The target is the TipAS antibiotic-recognition domain-containing protein from Streptococcus hyointestinalis.

Target sequence: MLSYTKEEVLAFQKEAKEKWGDTEAYQDFAKRTQEELPSAVDDLRLLFASFGRMQDLPADTEEVQAQVKALKDYISEHFYECTDDILKGLGELYVTDQRFTDFIDQSGGRGTANYVNKAIAIYVK

Starting nanobody, numbered sequentially along the chain: EVQLVESGGGLVQAGGSLRLSCAASGSDLGRSNNRWYRQAPGKQRELVASILSTGVPLYVDSVKGRFTISRDNAENTLYLQMNSLKPEDTAVYYCWDGPPYRGGEEYWGQGTQVTVSS

Folding the sequences together gives this model.
Amino acid sequence: MLSYTKEEVLAFQKEAKEKWGDTEAYQDFAKRTQEELPSAVDDLRLLFASFGRMQDLPADTEEVQAQVKALKDYISEHFYECTDDILKGLGELYVTDQRFTDFIDQSGGRGTANYVNKAIAIYVK
Amino acid sequence: EVQLVESGGGLVQAGGSLRLSCAASGSDLGRSNNRWYRQAPGKQRELVASILSTGVPLYVDSVKGRFTISRDNAENTLYLQMNSLKPEDTAVYYCWDGPPYRGGEEYWGQGTQVTVSS
Repeated sequence: MLSYTKEEVLAFQKEAKEKWGDTEAYQDFAKRTQEELPSAVDDLRLLFASFGRMQDLPADTEEVQAQVKALKDYISEHFYECTDDILKGLGELYVTDQRFTDFIDQSGGRGTANYVNKAIAIYVK
Repeated sequence: EVQLVESGGGLVQAGGSLRLSCAASGSDLGRSNNRWYRQAPGKQRELVASILSTGVPLYVDSVKGRFTISRDNAENTLYLQMNSLKPEDTAVYYCWDGPPYRGGEEYWGQGTQVTVSS
């Protein structure tokens, strides 16, 4: 199972900067490398499931904010350099694009995408 | 040469515990993402738990609260502590080592059998 080459990650980071954190670019990349990406998508599902389990906590708690950092670091390691500005845009995208809202809410339950956006907004303030 | 060697499997009664180990050589687990997968007879291999390169543990819902994934960087060993075992946990368990960037290779262990009797 393959992940991203160093050169592909670098090219993806440049594209992400130009389009600033477009999660659609992540989905297009995932479609191109479907055999390699199922395991990366699995980790993302588990990350969003963890947010879903924490929805009863205030989003500014240390546990939730640490999970936002874990998400940010995961995206940076596997897809493209995820700056705070890009992460903010991703959080907004999660609640404005139904494809991503559906993926996230299927992973963590109803309301998870909105909760993640709130937690990201606190993290990047 | 990367090698992953699982151990700690066996036969256990429902409600019991087992601790699986995966000793790595030729790879630094502390710089990788690591996972446990399992495969029951006649079923596809499925993810059980993941520990990210940052140390963050992640679990599927069916094992959350019962299983704990951990990594000892000094011993270069991945662990899975399995508590409150159920017959449904019966499977061959495999460890997995995957650097987080493309061009890094994935490695699989040979598997260790866990059998939970009722």

All structures here are computer-generated, and the effects on binding are predicted from them rather than measured.

The first variant changes the binder's asparagine 33 to methionine and glutamate 106 to valine, and is predicted to impair binding severely. In the starting design, Asn33 in CDR1 hydrogen-bonds to the target's His78, while Glu106 in CDR3 has no consistent partner. With both replaced, the nanobody cannot be placed reliably on the target. Methionine is a poor substitute for a hydrogen-bonding amide, which may be part of the problem, but the two substitutions cannot be judged separately. Neither is kept.

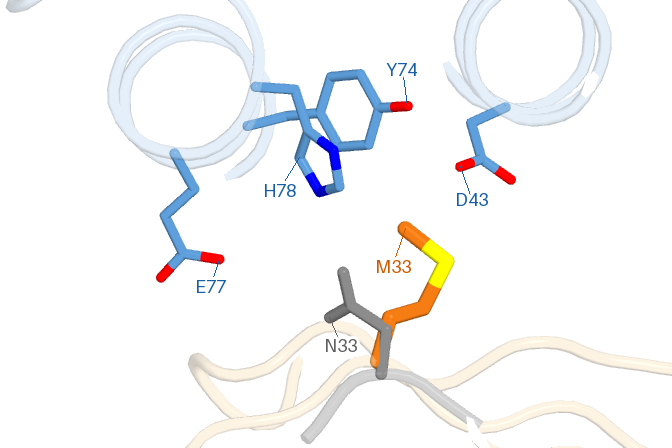
Asparagine 33 to methionine, with the old side chain in gray, the new one in orange and the target's Asp43, Tyr74, Glu77 and His78 in blue. These views use one predicted model apiece and draw its polar contacts as dashes; only those that persist from model to model count as bonds in the text.

Changing asparagine 33 to serine, on its own, is expected to enhance affinity greatly over the starting design. The hydrogen bond to the target's His78 gives way to one with its Asp43. Elsewhere, the binder's Trp96 comes to rest against the target's Ser39, and the binder's Pro100 loses both its contact with the target's Glu77 and its backbone hydrogen bond to His78. A small hydroxyl is a good donor to a carboxylate, and the binder's Arg35 and Ser50 already engage Asp43, so serine plausibly completes a polar cluster worth more than the contacts given up. This becomes the best design so far.

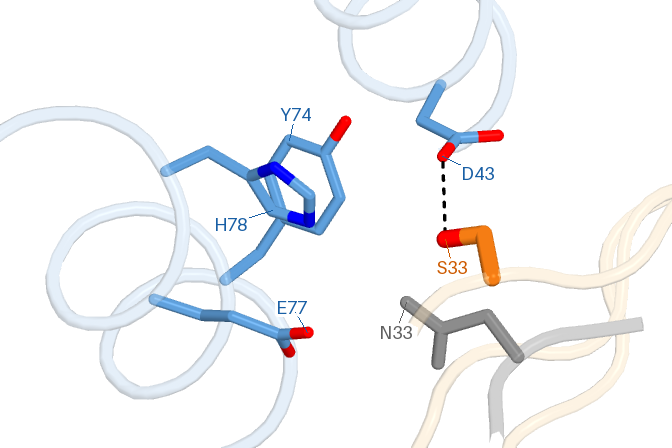
Asparagine 33 to serine, shown with the target's Asp43, Tyr74, Glu77 and His78.

On that background, valine 56 to isoleucine together with proline 57 to alanine sharply reduces predicted binding. Both positions are in CDR2, where Val56 lies against the target's Ala70 and Pro57 makes no lasting contact. The variant yields no trustworthy complex to inspect. A larger side chain might crowd Ala70, or removing the proline might loosen the backbone that presents its neighbors. Both substitutions are dropped.

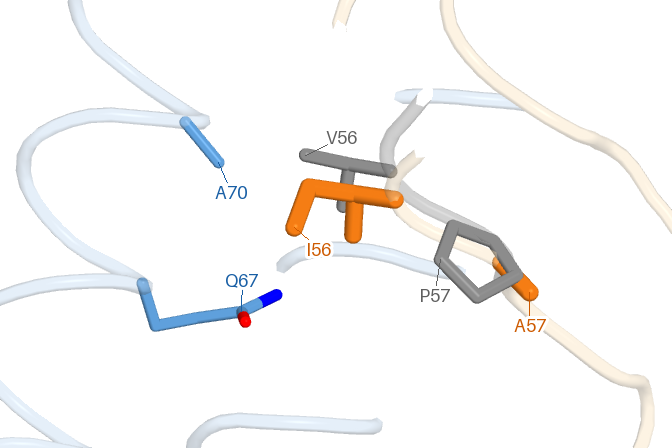
Valine 56 to isoleucine and proline 57 to alanine, with the target's Gln67 and Ala70.

With tyrosine 59 changed to lysine, the nanobody is expected to be a much weaker binder than the best design so far. Tyr59, in CDR2, only grazes the target's Leu46 and Arg53, yet with lysine the binding arrangement becomes uncertain. Such light contacts hardly account for so large an effect. A positive charge near Arg53 could be unfavorable, or the aromatic ring could be supporting the nanobody's own structure. Tyr59 stays.

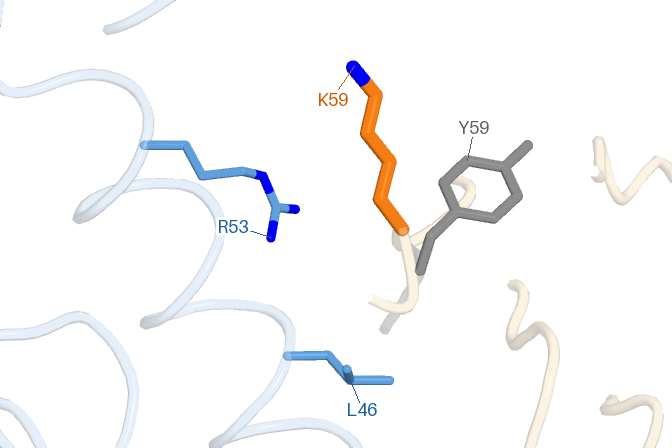
Tyrosine 59 to lysine, beside the target's Leu46 and Arg53.

Pairing arginine 31 to serine with leucine 52 to valine is predicted to impair binding heavily. Arg31 in CDR1 makes only a glancing contact with the target's Glu77, whereas Leu52 in CDR2 sits against its Asp43 and Tyr74. No dependable placement emerges for the variant. Valine may be too short to reach the tyrosine ring, and losing arginine removes a positive charge facing an acidic surface. Either could matter, and the pair is discarded.

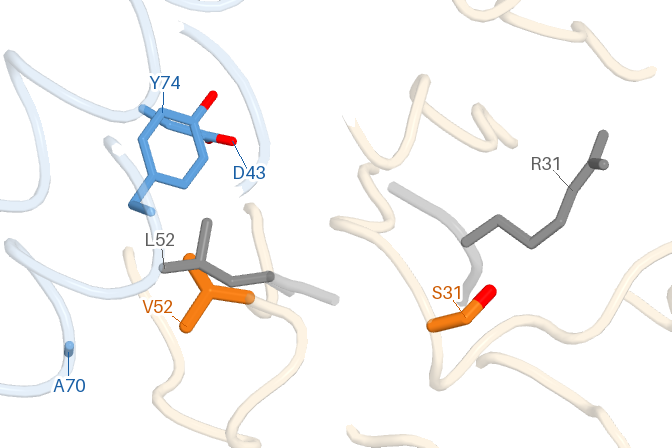
Leucine 52 to valine and arginine 31 to serine, with the target's Asp43, Ala70 and Tyr74.

Substituting tyrosine 101 to asparagine is predicted to improve binding. The tyrosine, in CDR3, leans on the target's Glu77, while the smaller asparagine leaves that residue and just brushes the target's Leu37. These contacts do not explain the gain, though a change in how the loop settles is one possibility. Asn101 joins Ser33 in the best design so far.

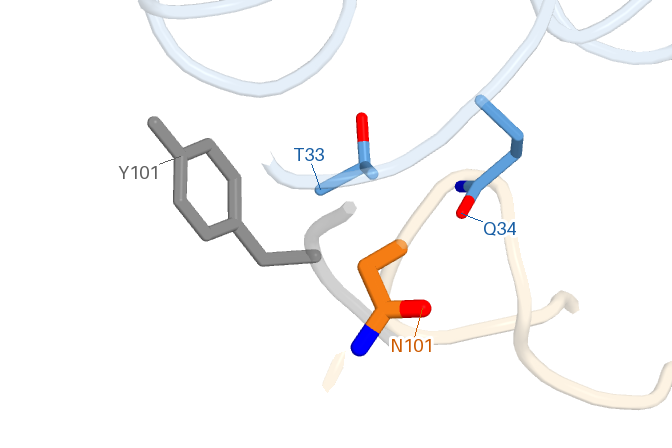
Tyrosine 101 to asparagine, with the previous binder superimposed on the new pose and the target's Thr33 and Gln34 drawn.

When glutamate 106 is changed to aspartate, predicted binding is essentially unchanged. Glu106 now has a marginal contact with the target's Ser39, and the shorter aspartate has no regular contact at all. The binder's Arg102 picks up a backbone hydrogen bond to the target's Glu36, without evident benefit. Keeping the same charge at a peripheral position seems to matter little, and Glu106 is retained.

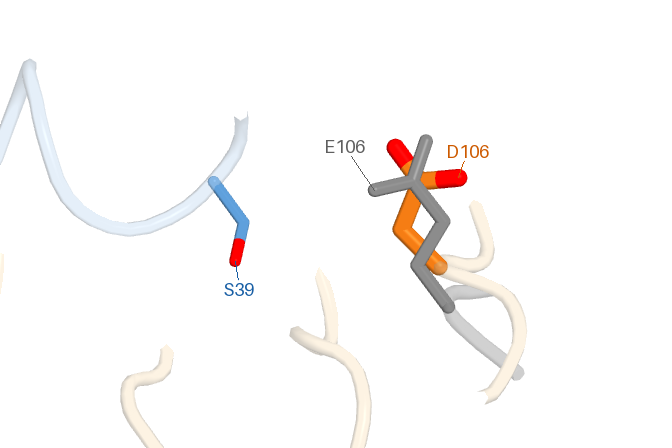
Glutamate 106 to aspartate, near the target's Ser39.

Changing arginine 102 to leucine is expected to reduce affinity. In the best design so far, this CDR3 arginine lies along the target's Glu36 and Leu37 and forms a salt bridge with Glu36. Leucine contacts the target's Arg32 and Glu36 and makes a backbone hydrogen bond to the latter, but it cannot pair charges. The missing salt bridge is the likeliest cost, and Arg102 is kept.

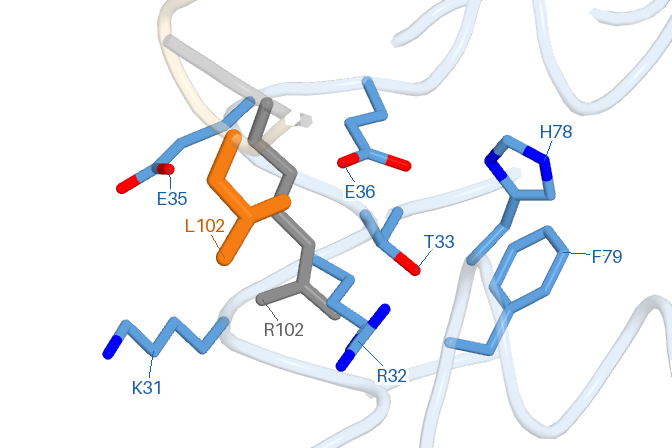
Arginine 102 to leucine, among target residues including Arg32, Glu36, His78 and Phe79.

Predicted binding falls steeply when leucine 58 is changed to glutamate. This CDR2 leucine nestles against the target's Leu46 and Leu47, a hydrophobic patch on a helix, and the glutamate variant has no well-defined bound position. Burying a carboxylate against leucines would strip it of water without supplying a partner, and the target's nearby Asp43 could repel it as well. The substitution is rejected.

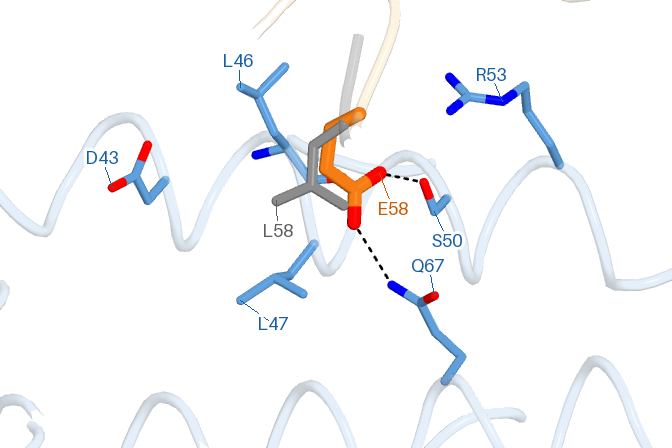
Leucine 58 to glutamate, with the target's Asp43, Leu46, Leu47, Ser50, Arg53 and Gln67.

A variant combining serine 50 to isoleucine with glycine 103 to arginine is expected to be a far weaker binder. The binder's Ser50, in CDR2, hydrogen-bonds to the target's Asp43, and isoleucine merely presses against that residue. In CDR3, Gly103 has no stable contact, while arginine puts a positive charge close to the target's Arg32.

The nanobody also shifts. Its Ser33 loses the hydrogen bond to the target's Asp43, and its Arg35 loses both a hydrogen bond to the backbone of the target's Ser39 and a salt bridge with Asp42. In exchange, the binder's Ser53 gains a backbone hydrogen bond to the target's Glu77, and the binder's Arg102 contacts Glu77 and hydrogen-bonds to the backbone of the target's Ser76. These gains apparently cannot make up for the disrupted polar cluster, although either substitution could drive the shift. Neither is carried forward.

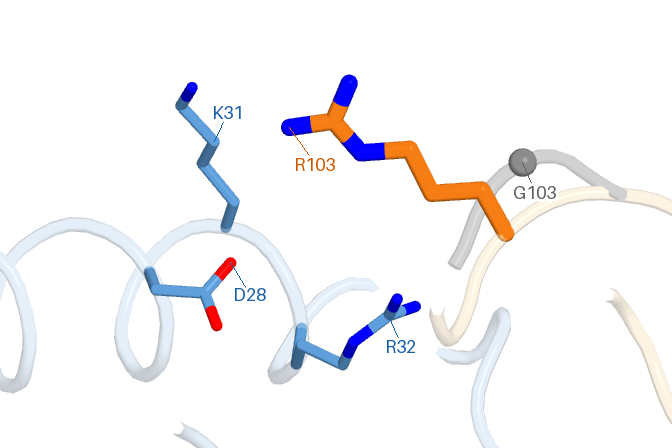
Glycine 103 to arginine, with the previous binder overlaid on the new pose and the target's Asp28, Lys31 and Arg32 drawn.

Valine 56 to isoleucine combined with arginine 102 to leucine is predicted to impair binding severely. Ile56 touches the target's Ala70 just as valine does. Leu102 keeps a contact with the target's Leu37 but loses the contact and salt bridge with Glu36. Since Leu102 alone does less predicted harm on the same background, the isoleucine appears to add a penalty, at least in this pairing. Its contacts do not show why. The best design so far is unchanged.

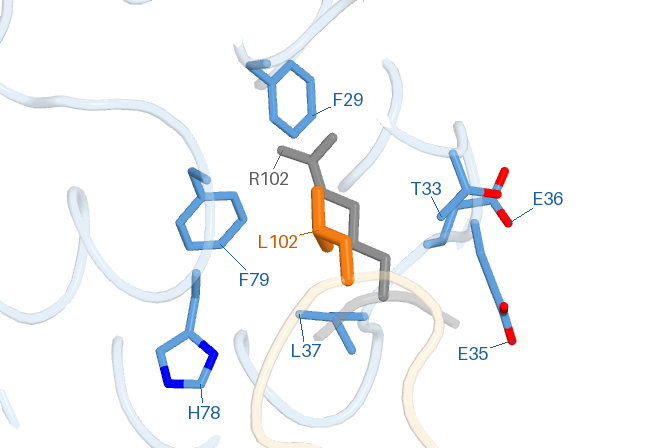
Arginine 102 to leucine in the double variant, with target residues including Phe29, Glu36, Leu37 and Phe79.

Changing leucine 58 to isoleucine is expected to reduce affinity greatly. Where leucine fits against the target's Leu46 and Leu47, its isomer gives no convincing complex. Isoleucine is similarly hydrophobic but branches closer to the backbone. Taken with the glutamate result, this suggests that the position depends on leucine's particular shape as well as its nonpolar character. Leu58 remains.

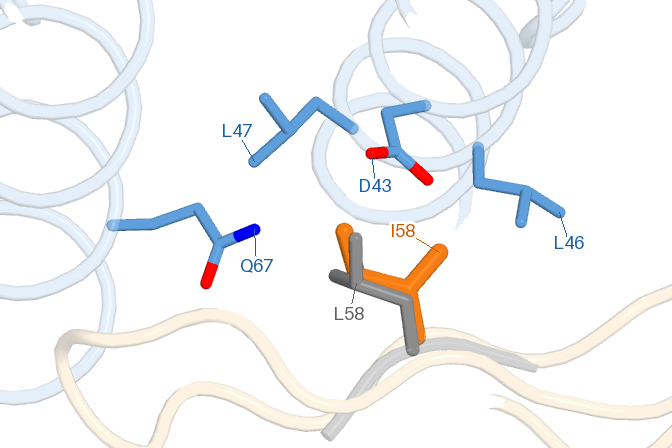
Leucine 58 to isoleucine, with the target's Asp43, Leu46, Leu47 and Gln67.

With arginine 35 changed to lysine and leucine 52 to valine, predicted binding is much reduced. Arg35 in CDR1 rests on the target's Ser39, hydrogen-bonds to its backbone and forms salt bridges with both Asp42 and Asp43. Leu52 contacts the target's Asp43 and Tyr74. The variant's placement is too uncertain to assign new contacts. Lysine keeps the charge but lacks the broad guanidinium group that can serve several partners at once. However, Val52 also appears in an earlier unfavorable pair, so the loss cannot be pinned on lysine. Both substitutions are left behind.

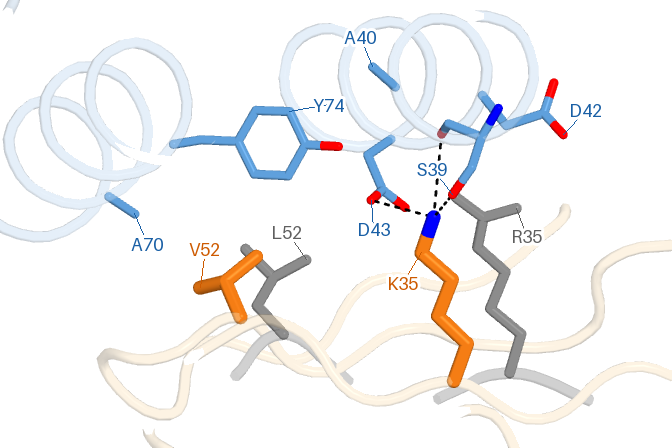
Arginine 35 to lysine and leucine 52 to valine, with target residues including Ser39, Asp42, Asp43 and Tyr74.

Substituting serine 32 to tyrosine gives what is expected to be a much weaker binder. Ser32 in CDR1 skims the target's Glu77 and His78, and tyrosine retains only a faint contact with Glu77. That small difference leaves the size of the loss unexplained, though a bulky ring might disturb the loop that carries Ser33. Ser32 is kept.

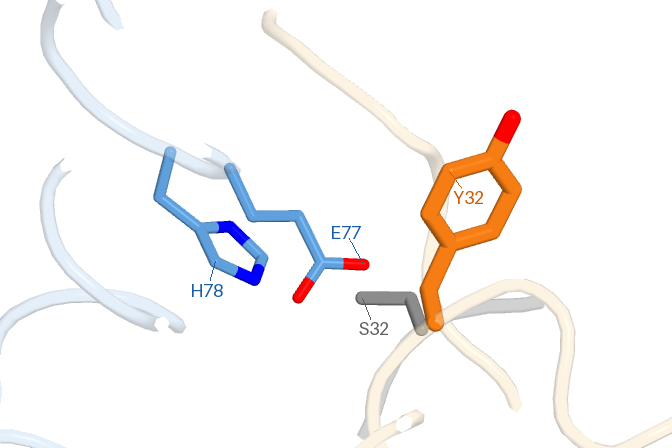
Serine 32 to tyrosine, next to the target's Glu77 and His78.

Changing threonine 54 to arginine along with asparagine 101 to arginine is predicted to improve binding. Thr54 in CDR2 scarcely reaches the target's Asp73, whereas arginine lies against it and forms a salt bridge, despite coming close to the target's positively charged Lys69. Arg101 trades asparagine's slight contact with the target's Leu37 for a fuller one with Glu77, and the binder's Leu52 gains a contact with the target's Leu47. Long, positive side chains plausibly suit this acidic stretch of helix, but the share due to each is unknown. Both are kept.

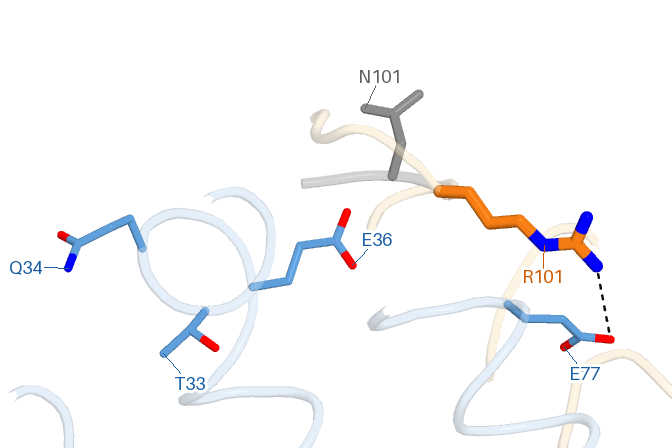
Asparagine 101 to arginine, with the target's Thr33, Gln34, Glu36 and Glu77.

That variant is the best design overall. It differs from the start by asparagine 33 to serine, threonine 54 to arginine and tyrosine 101 to arginine. Its interface is modelled with confidence, and it is expected to be a far stronger binder than the starting nanobody.

Final sequence: EVQLVESGGGLVQAGGSLRLSCAASGSDLGRSSNRWYRQAPGKQRELVASILSRGVPLYVDSVKGRFTISRDNAENTLYLQMNSLKPEDTAVYYCWDGPPRRGGEEYWGQGTQVTVSS

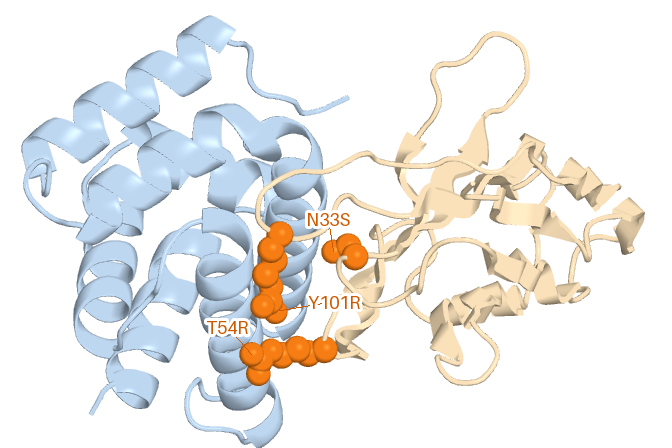
The whole final complex, with the target in pale blue, the binder in pale orange and the side chains that differ from the start as orange spheres.

For this target, the predictions favor a polar cluster built around its Asp42 and Asp43. The binder's Ser33 and Ser50 offer small hydroxyls to Asp43, its Tyr37 hydrogen-bonds to Asp42, and its Arg35 bridges both acids, with Trp96 against the target's Ser39 alongside. Serine at position 33 is the largest predicted gain traceable to a single substitution.

Next to that cluster, they favor closely fitted hydrophobic side chains: the binder's Leu58 on the target's Leu46 and Leu47, its Leu52 on the target's Leu47 and Tyr74, its Val56 on the target's Ala70, and its framework Leu47 on the target's Leu46. The evidence is most direct at position 58, where even isoleucine is strongly disfavored. Positions 52 and 56 are changed only in pairs, so the case for them is less certain.

Toward the target's Asp73 and Glu77, the predictions favor the binder's Arg54 and Arg101 taken together, with Ser53 hydrogen-bonding to Glu77. Arginine is also preferred to leucine at binder position 102, although its salt bridge with the target's Glu36 is absent from the final model, where the backbone of Gly103 meets that residue instead.

Positive charge is not favored everywhere, since lysine at binder position 59 and the pair placing Arg103 near the target's Arg32 both sharply reduce predicted binding. The predictions also argue against an acid facing the target's leucine patch, a bulky ring at binder position 32 and, more tentatively, hydrophobic replacements at positions 33 and 50, where small hydrogen-bond donors appear to suit the target best.